Biochemist: A phenylalanine sits on a helix of this target, with strands and loops alongside. The protein is a HotDog ACOT-type domain-containing protein from Bacillota, possibly just one domain of it.

The target sequence is MNRISNNKFEKKITENMLNYYDLLHGGEAFKIMDATAGYISREFVNGKTVTKAAKEVVYHNSSYLGETVVSQGEIVKVGRTSMEVYVENRIRERDNILITSATFVMVSVDNDFRPKEIKKRSKVN

Our 89-residue starting minibinder is DDDIRRMQTIPAPDSDLTEEELEELQEELEEKAEYYAERLKEASEEEREEIAEEFEEWLEEFREEAGGNLLILVKLRVNGKVLVDIYMN

Predicted structure:
């Protein structure tokens, strides 16, 4: 279904991504979600974006070495220069069980990294 | 690989649409966007412009019928080429 972006990002969990308990490190899970939000936001604005904030970061379930993280996101809010992208990480091998979720505030920026208005557009080719 | 279909209805900041109404609108948009994506995929390059313009006209009416309470974004990429790139606010 297309409400969650068909831009799926897959990352296999390797040893260097594990925490002290041999579980996927929370920071690595966050990094995957931030990258997903970055791609989606850049695709939307056809330009540069930066992460301003992450809201409601939740670690629902643990994940383990060798499992495949599938990350997907959806734009849920659009403001003048910013947008919010909701992102979920799931594990392919365990019936797409939800492991982490967050909402990222992404800001459209110009080449000097100053906020740039997200303007309406109509491009039909 | 790059056949991207992003089609979302997003309530405007002060929208009074219910969650149920938003879901129905989203489903309608998805249905129509999938129909146009398939037509664009099968069309010649000359036909694609006309089909995409027809879709944009439908989107304008769709948004007006919802009372202008929606932001609409649609991006359709076929064979690596962006054929529709619309943000209505």
């Amino acid at each position: 279904m297309n409400r969650i972006s068909n831009n799926k990002f897959e990352k296999k969990i390797t040893e260097n991504m594990l925490n002290y308990y041999d579980l996927l490190h929370g920071g690595e899970a966050f990094k995957i979600m931030d990258a997903t939000a970055g791609y989606i936001s850049r695709e939307f604005v056809n330009g540069k974006t930066v992460t301003k904030a992450a809201k409601e970061v939740v670690y629902h379930n643990s994940s383990y070495l060798g499992e495949t993280v599938v990350s997907q996101g959806e734009i849920v809010k659009v403001g003048r220069t910013s947008m919010e992208v909701y992102v979920e990480n799931r594990i392919r091998e365990r019936d797409n069980i939800l492991i982490t979720s967050a909402t990222f505030v992404m800001v459209s920026v110009d080449n000097d990294f100053r906020p740039k208005e997200i303007k309406k557009r109509s491009k039909v080719n | 690989d790059d056949d991207i279909r992003r089609m979302q209805t997003i309530p405007a900041p002060d929208s009074d649409l219910t969650e149920e109404e938003l879901e129905e609108l989203q489903e309608e948009l998805e249905e129509k966007a999938e129909y146009y994506a398939e037509r664009l995929k099968e069309a010649s390059e000359e036909e694609r412009e006309e089909i995409a313009e027809e879709f944009e006209e439908w989107l304008e009416e769709f948004r007006e019928e919802a009372g202008g309470n929606l932001l609409i974004l649609v991006k359709l990429r076929v064979n690596g080429k962006v054929l529709v790139d619309i943000y209505m606010n």

Structural biologist: That phenylalanine is the target's F44. Every structure here comes from a model, and effects on binding are computed, not measured. Each variant is built on the best design so far, the reference.

Biochemist: Is the binder mutation K75I a predicted upgrade?

Structural biologist: No, a large downgrade. K75, on the binder's second strand, hydrogen-bonds to the target's E43 backbone and N46. Isoleucine's side chain cannot do that, which may be why the variant has no reliable placement.

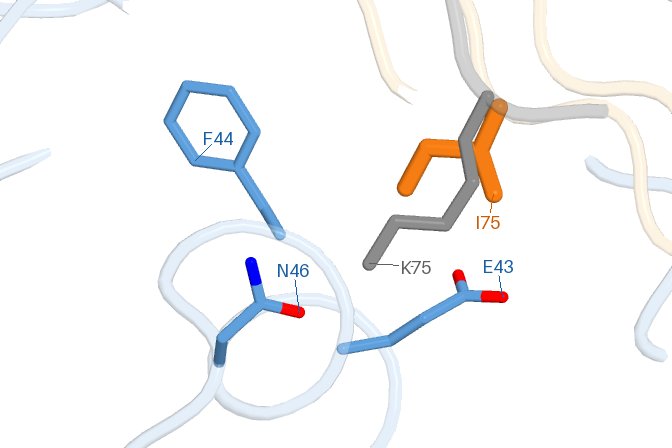
K75I laid onto the earlier pose near target E43, F44 and N46, with the old side chain gray, the new orange and target residues blue. Here and below, any dashes link polar atoms that lie close in one sampled model; the description keeps to bonds found in a majority of the models.

Biochemist: Does L73I improve predicted recognition?

Structural biologist: Yes, recognition improves. This second-strand position still rests against target F44 and now also reaches target I75, although binder R77 loses its salt bridge to target E43. Isoleucine's branching seems to suit this hydrophobic patch. The variant becomes the reference.

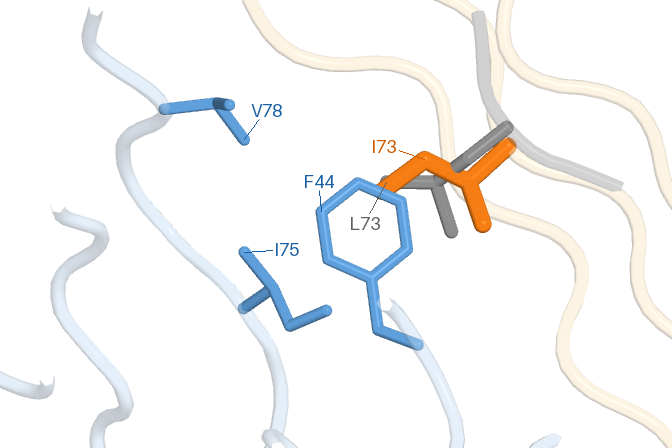
L73I with target F44, I75 and V78.

Biochemist: Does R5L improve modelled binding?

Structural biologist: No, it makes it worse. The backbone of R5, in the first strand, hydrogen-bonds to target N6, whereas leucine only grazes target S5, N7 and E43. The side chain may influence how the strand lies.

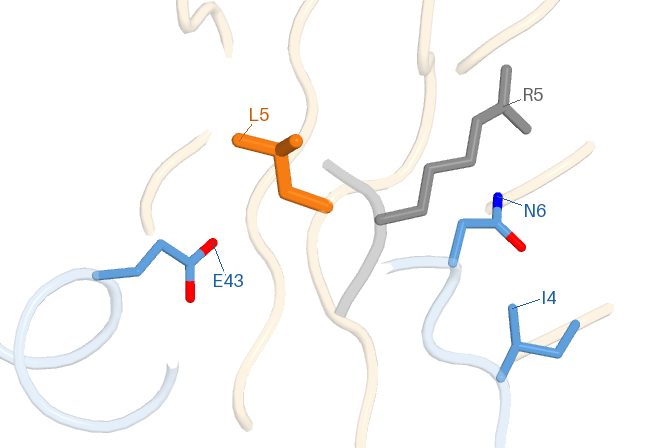
R5L with target I4, N6 and E43.

Biochemist: Is K75F bad news for predicted binding?

Structural biologist: Yes, very bad. The model cannot place the binder with any certainty. An aromatic ring offers no substitute for lysine's hydrogen bonds to target E43 and N46.

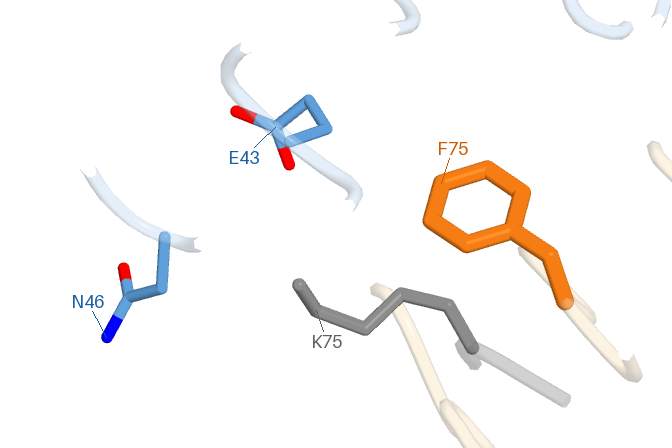
K75F with target E43 and N46.

Biochemist: Is K75Y a computed upgrade?

Structural biologist: No, a steep downgrade, again without a dependable pose. Even a ring with a hydroxyl fails to replace lysine, suggesting that target E43 and N46 need a flexible, charged donor.

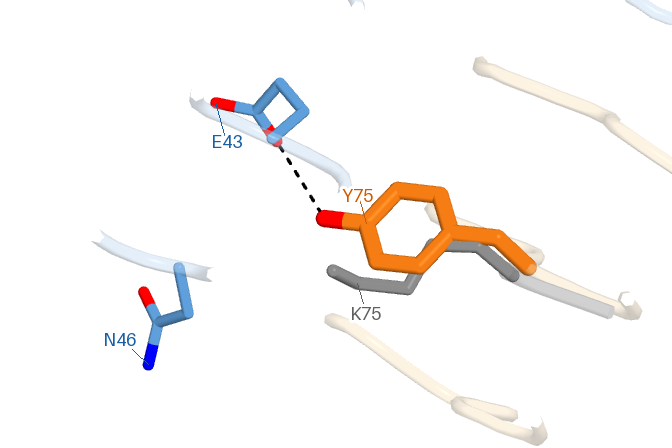
K75Y with target E43 and N46.

Biochemist: Does Q26M+E27N improve expected recognition?

Structural biologist: No, it worsens sharply. Both first-helix positions previously just brushed the target. Now methionine lies against target M1 and R3, and asparagine hydrogen-bonds to that arginine, while binder Q8 leaves target E74. Removing an acid near an arginine might hurt, but the contacts don't explain so large a drop, and neither mutation is isolated.

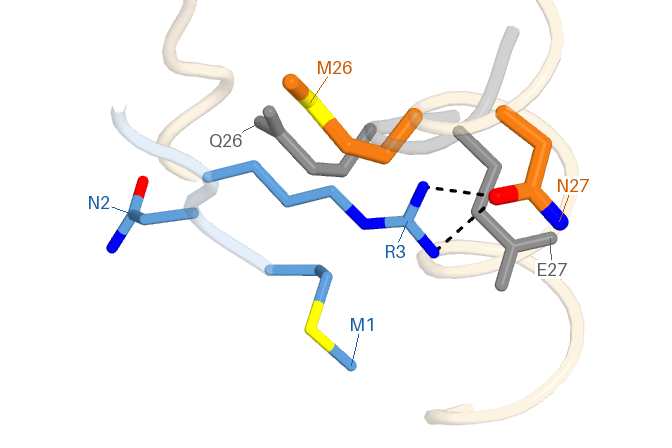
Q26M+E27N with target M1, N2 and R3.

Biochemist: Does L83T+Y87H improve predicted binding?

Structural biologist: No, it makes it far worse, with no trustworthy pose. In the reference, these third-strand residues pair backbone to backbone with target N125 and R121 respectively, and Y87 nestles against target F44, V78, I118 and K119. A smaller, more polar histidine may fill that space poorly, though threonine could also be responsible.

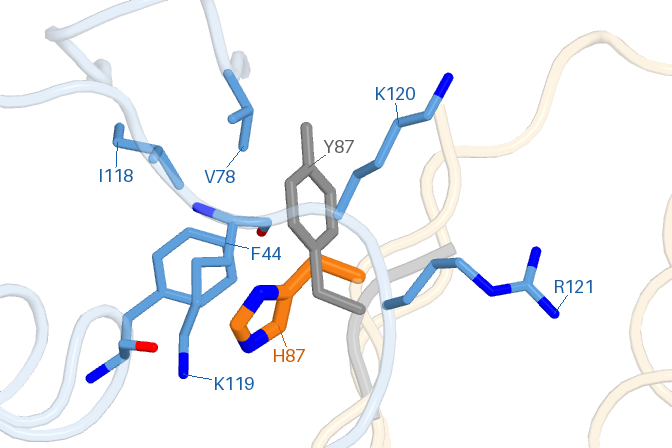
Y87H with target F44, V78 and I118 through R121.

Biochemist: Is V84L+D85Q bad news in the model?

Structural biologist: Yes, very, and the binder's placement becomes uncertain. On the third strand, V84 contacts target V124, while D85 hydrogen-bonds to target N46, forms a salt bridge with R121 and pairs with the K123 backbone. Losing the charge is a plausible cause, but this variant cannot separate it from the bulkier leucine.

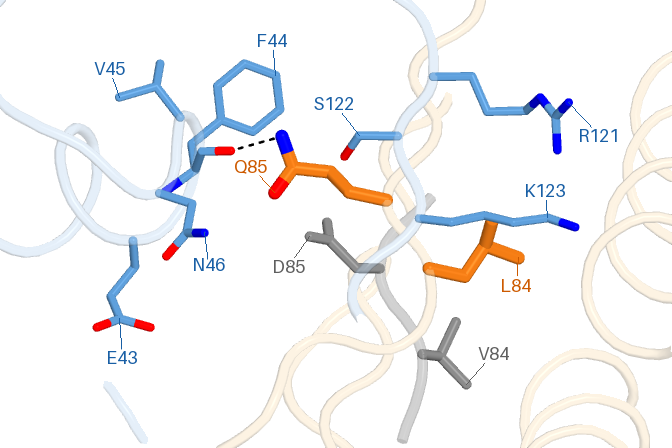
V84L+D85Q with target E43 through N46 and R121 through K123.

Biochemist: Is E30W a predicted upgrade?

Structural biologist: No, a downgrade. This first-helix position trades contact with target I4 for contact with target R3, and the binder's first strand gains backbone hydrogen bonds. Those gains don't account for the result; perhaps an acid better suits the nearby arginine.

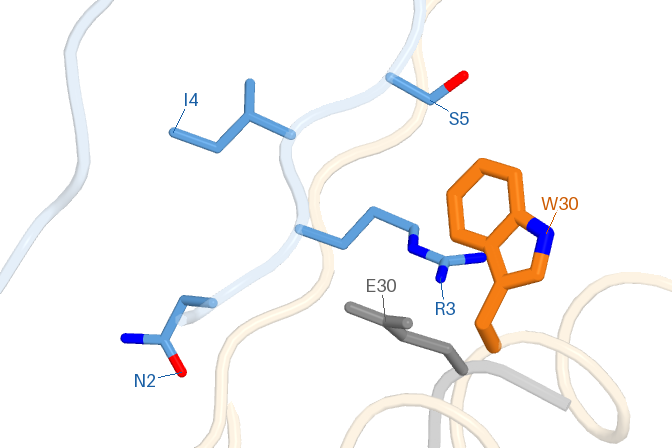
E30W with target N2 through S5.

Biochemist: Does M7Y+I86V improve computed recognition?

Structural biologist: Yes, it improves. Position 7, in the first strand, keeps touching target I4 but loses a backbone hydrogen bond to target N2. In the third strand, valine settles against target S122, which isoleucine only skimmed. Binder A52 and F55 gain contact with target N125 and V124, and binder R6 bonds to the target's G73 backbone, though binder E56 loses its bond to S122. The fit looks closer, but neither mutation can be credited alone. Both enter the reference.

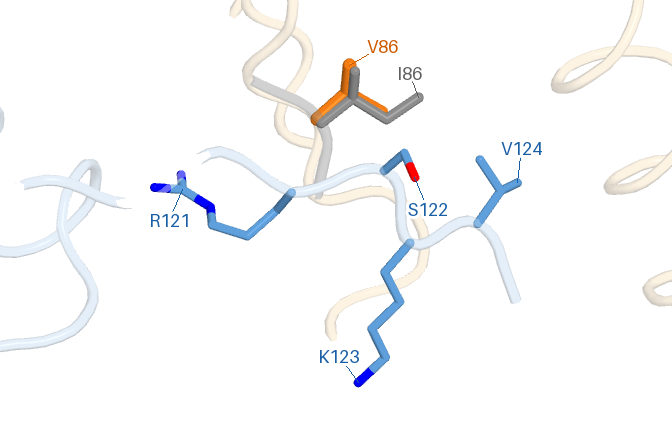
I86V with target R121 through V124.

Biochemist: Does L40I improve expected binding?

Structural biologist: No, it weakens it. L40, in the first helix, hardly reaches target N125, and isoleucine makes no lasting contact. Binder R5 and R6 lose hydrogen bonds, and A52 leaves target N125. Isoleucine is less favorable in helices, so the effect may travel through the binder's fold.

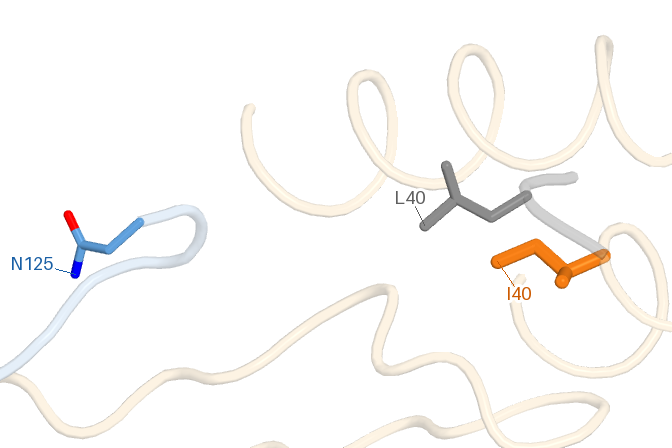
L40I with target N125.

Biochemist: Is L40N+Y87D bad news for modelled binding?

Structural biologist: Yes, severely so, and no convincing pose emerges. Aspartate replaces the ring that lay against target F44, V78 and I118 with a small charged group, probably a poor match. Asparagine might also unsettle the first helix, so the blame is unresolved.

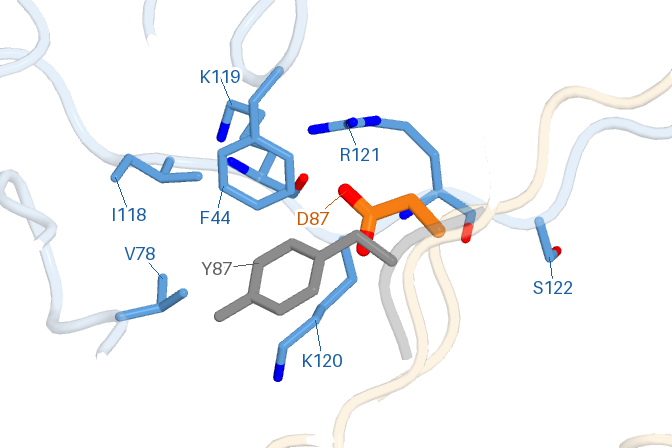
Y87D laid onto the earlier pose, with target F44, V78 and I118 through S122.

Biochemist: Is D3Y a computed upgrade?

Structural biologist: Yes, an upgrade, and the new reference. This first-strand position keeps its backbone hydrogen bond to target N6. Elsewhere, binder Y7 pairs with the target's I4 backbone and binder E27 forms a salt bridge with target R3, while binder I4 leaves target E43. The tyrosine gains no contact itself, so the benefit seems indirect.

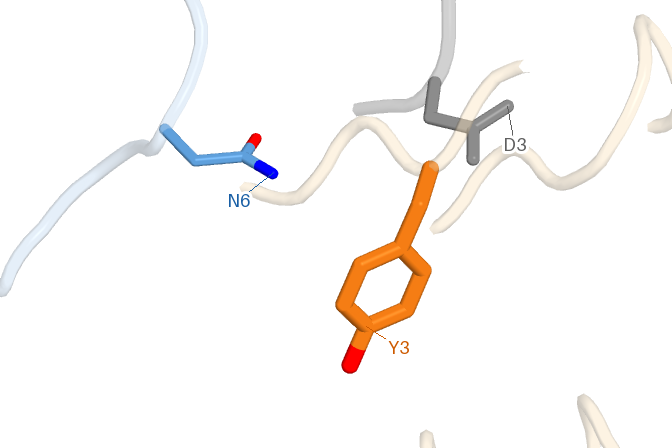
D3Y with target N6.

Biochemist: Does R48N improve predicted recognition?

Structural biologist: No, it worsens greatly. R48, in the second helix, only brushes target N125, and asparagine has no consistent partner. That doesn't explain the size of the loss. First-strand contacts with target I4, S5 and N7 also disappear, hinting at a wider disturbance.

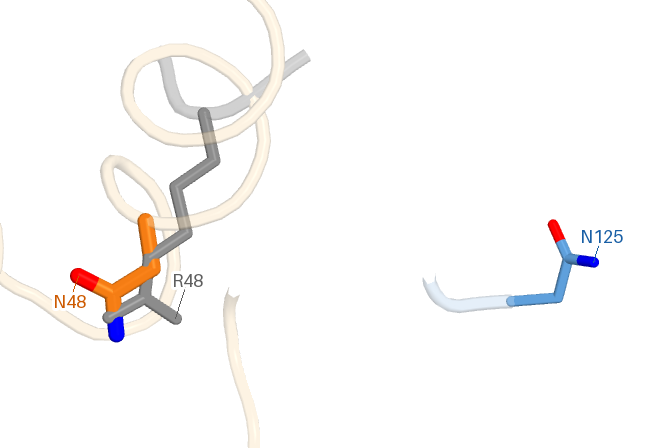
R48N with target N125.

Biochemist: Does D85N improve computed binding?

Structural biologist: No, it makes it much worse, leaving the pose unresolved. Asparagine is about aspartate's size and still forms hydrogen bonds, but cannot make the salt bridge to target R121. That points to the charge, consistent with the glutamine variant.

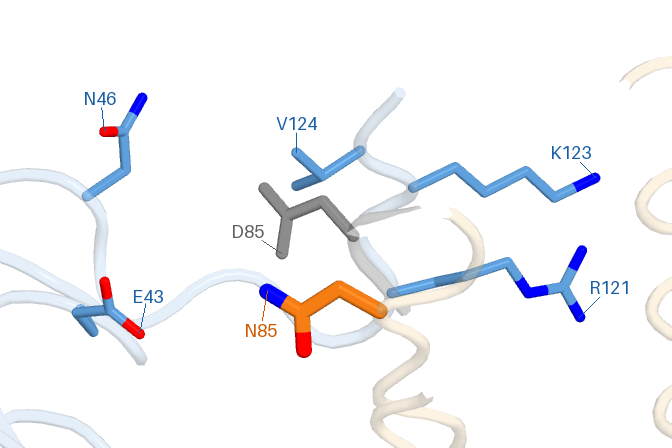
D85N with target E43, N46, R121, K123 and V124.

Biochemist: Is R6M bad news for expected binding?

Structural biologist: Yes, it's bad news. From the first strand, R6 leans on target I40 and hydrogen-bonds to target S5 and the G73 backbone. Methionine has no side-chain donor and merely skims the area. Binder Y7's backbone pairing and E27's salt bridge go too.

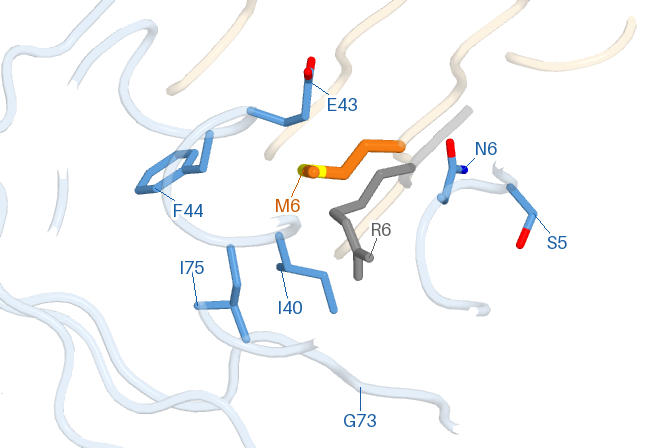
R6M with target S5, N6, I40, E43, F44, G73 and I75.

Biochemist: Is R5F a predicted upgrade?

Structural biologist: No, a downgrade. R5 lies against target N6 and makes backbone hydrogen bonds with S5 and N6. Phenylalanine contacts target I4 instead, the pose shifts, and binder Y3 and Y7 lose backbone bonds. As with leucine, a hydrophobic residue here seems to disturb the strand's alignment.

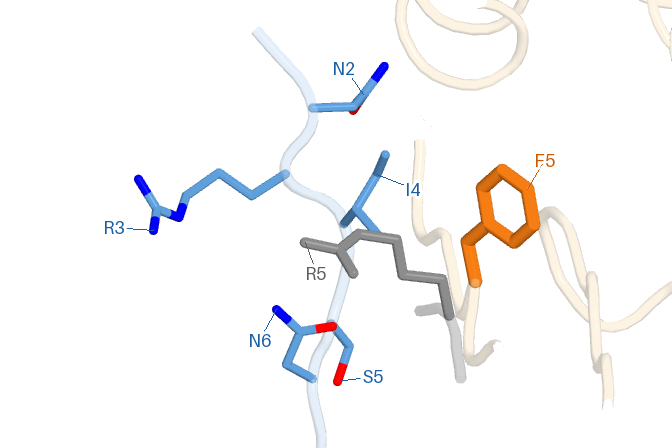
R5F with target N2 through N6.

Biochemist: Does R6K improve modelled recognition?

Structural biologist: No, it worsens a great deal. Lysine keeps the charge but makes only glancing contact, losing the bonds to target S5 and G73. Together with methionine, this suggests that arginine's reach and broad hydrogen-bonding tip matter more than charge alone.

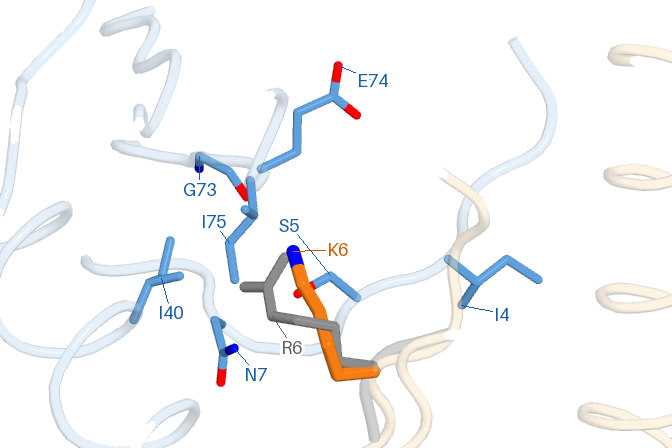
R6K with target I4, S5, N7, I40, G73, E74 and I75.

Biochemist: Which design comes out best?

Structural biologist: The one carrying D3Y+M7Y+L73I+I86V. It is predicted to bind far better than the start, with a confidently modelled interface.

Its sequence is DDYIRRYQTIPAPDSDLTEEELEELQEELEEKAEYYAERLKEASEEEREEIAEEFEEWLEEFREEAGGNLLIIVKLRVNGKVLVDVYMN

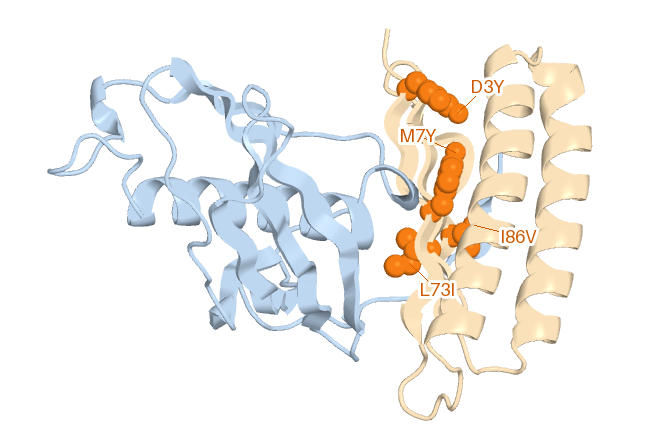
The final complex, with the target pale blue, the binder pale orange and side chains that differ from the start as orange spheres.

Biochemist: So what does this target want from a binder?

Structural biologist: The predictions favor binder strands that pair with the target's backbone near both ends of its chain, around I4 to N6 and R121 to N125. They favor binder I73 against target F44 and I75, and probably the large ring of Y87 against F44, V78 and I118, although position 87 never changes alone. The polar anchors are binder K75 for target E43 and N46, D85 for target R121, and R6 for target S5 and G73. Acids on the first helix appear to suit target R3. Tyrosine is favored at binder position 3, and Y7 with V86 as a pair.

The predictions argue against hydrophobic or aromatic residues at binder positions 5 and 75, a neutral amide at 85, and methionine or even lysine at 6. They also favor keeping binder L40 and R48, which seem to support the interface while scarcely meeting the target.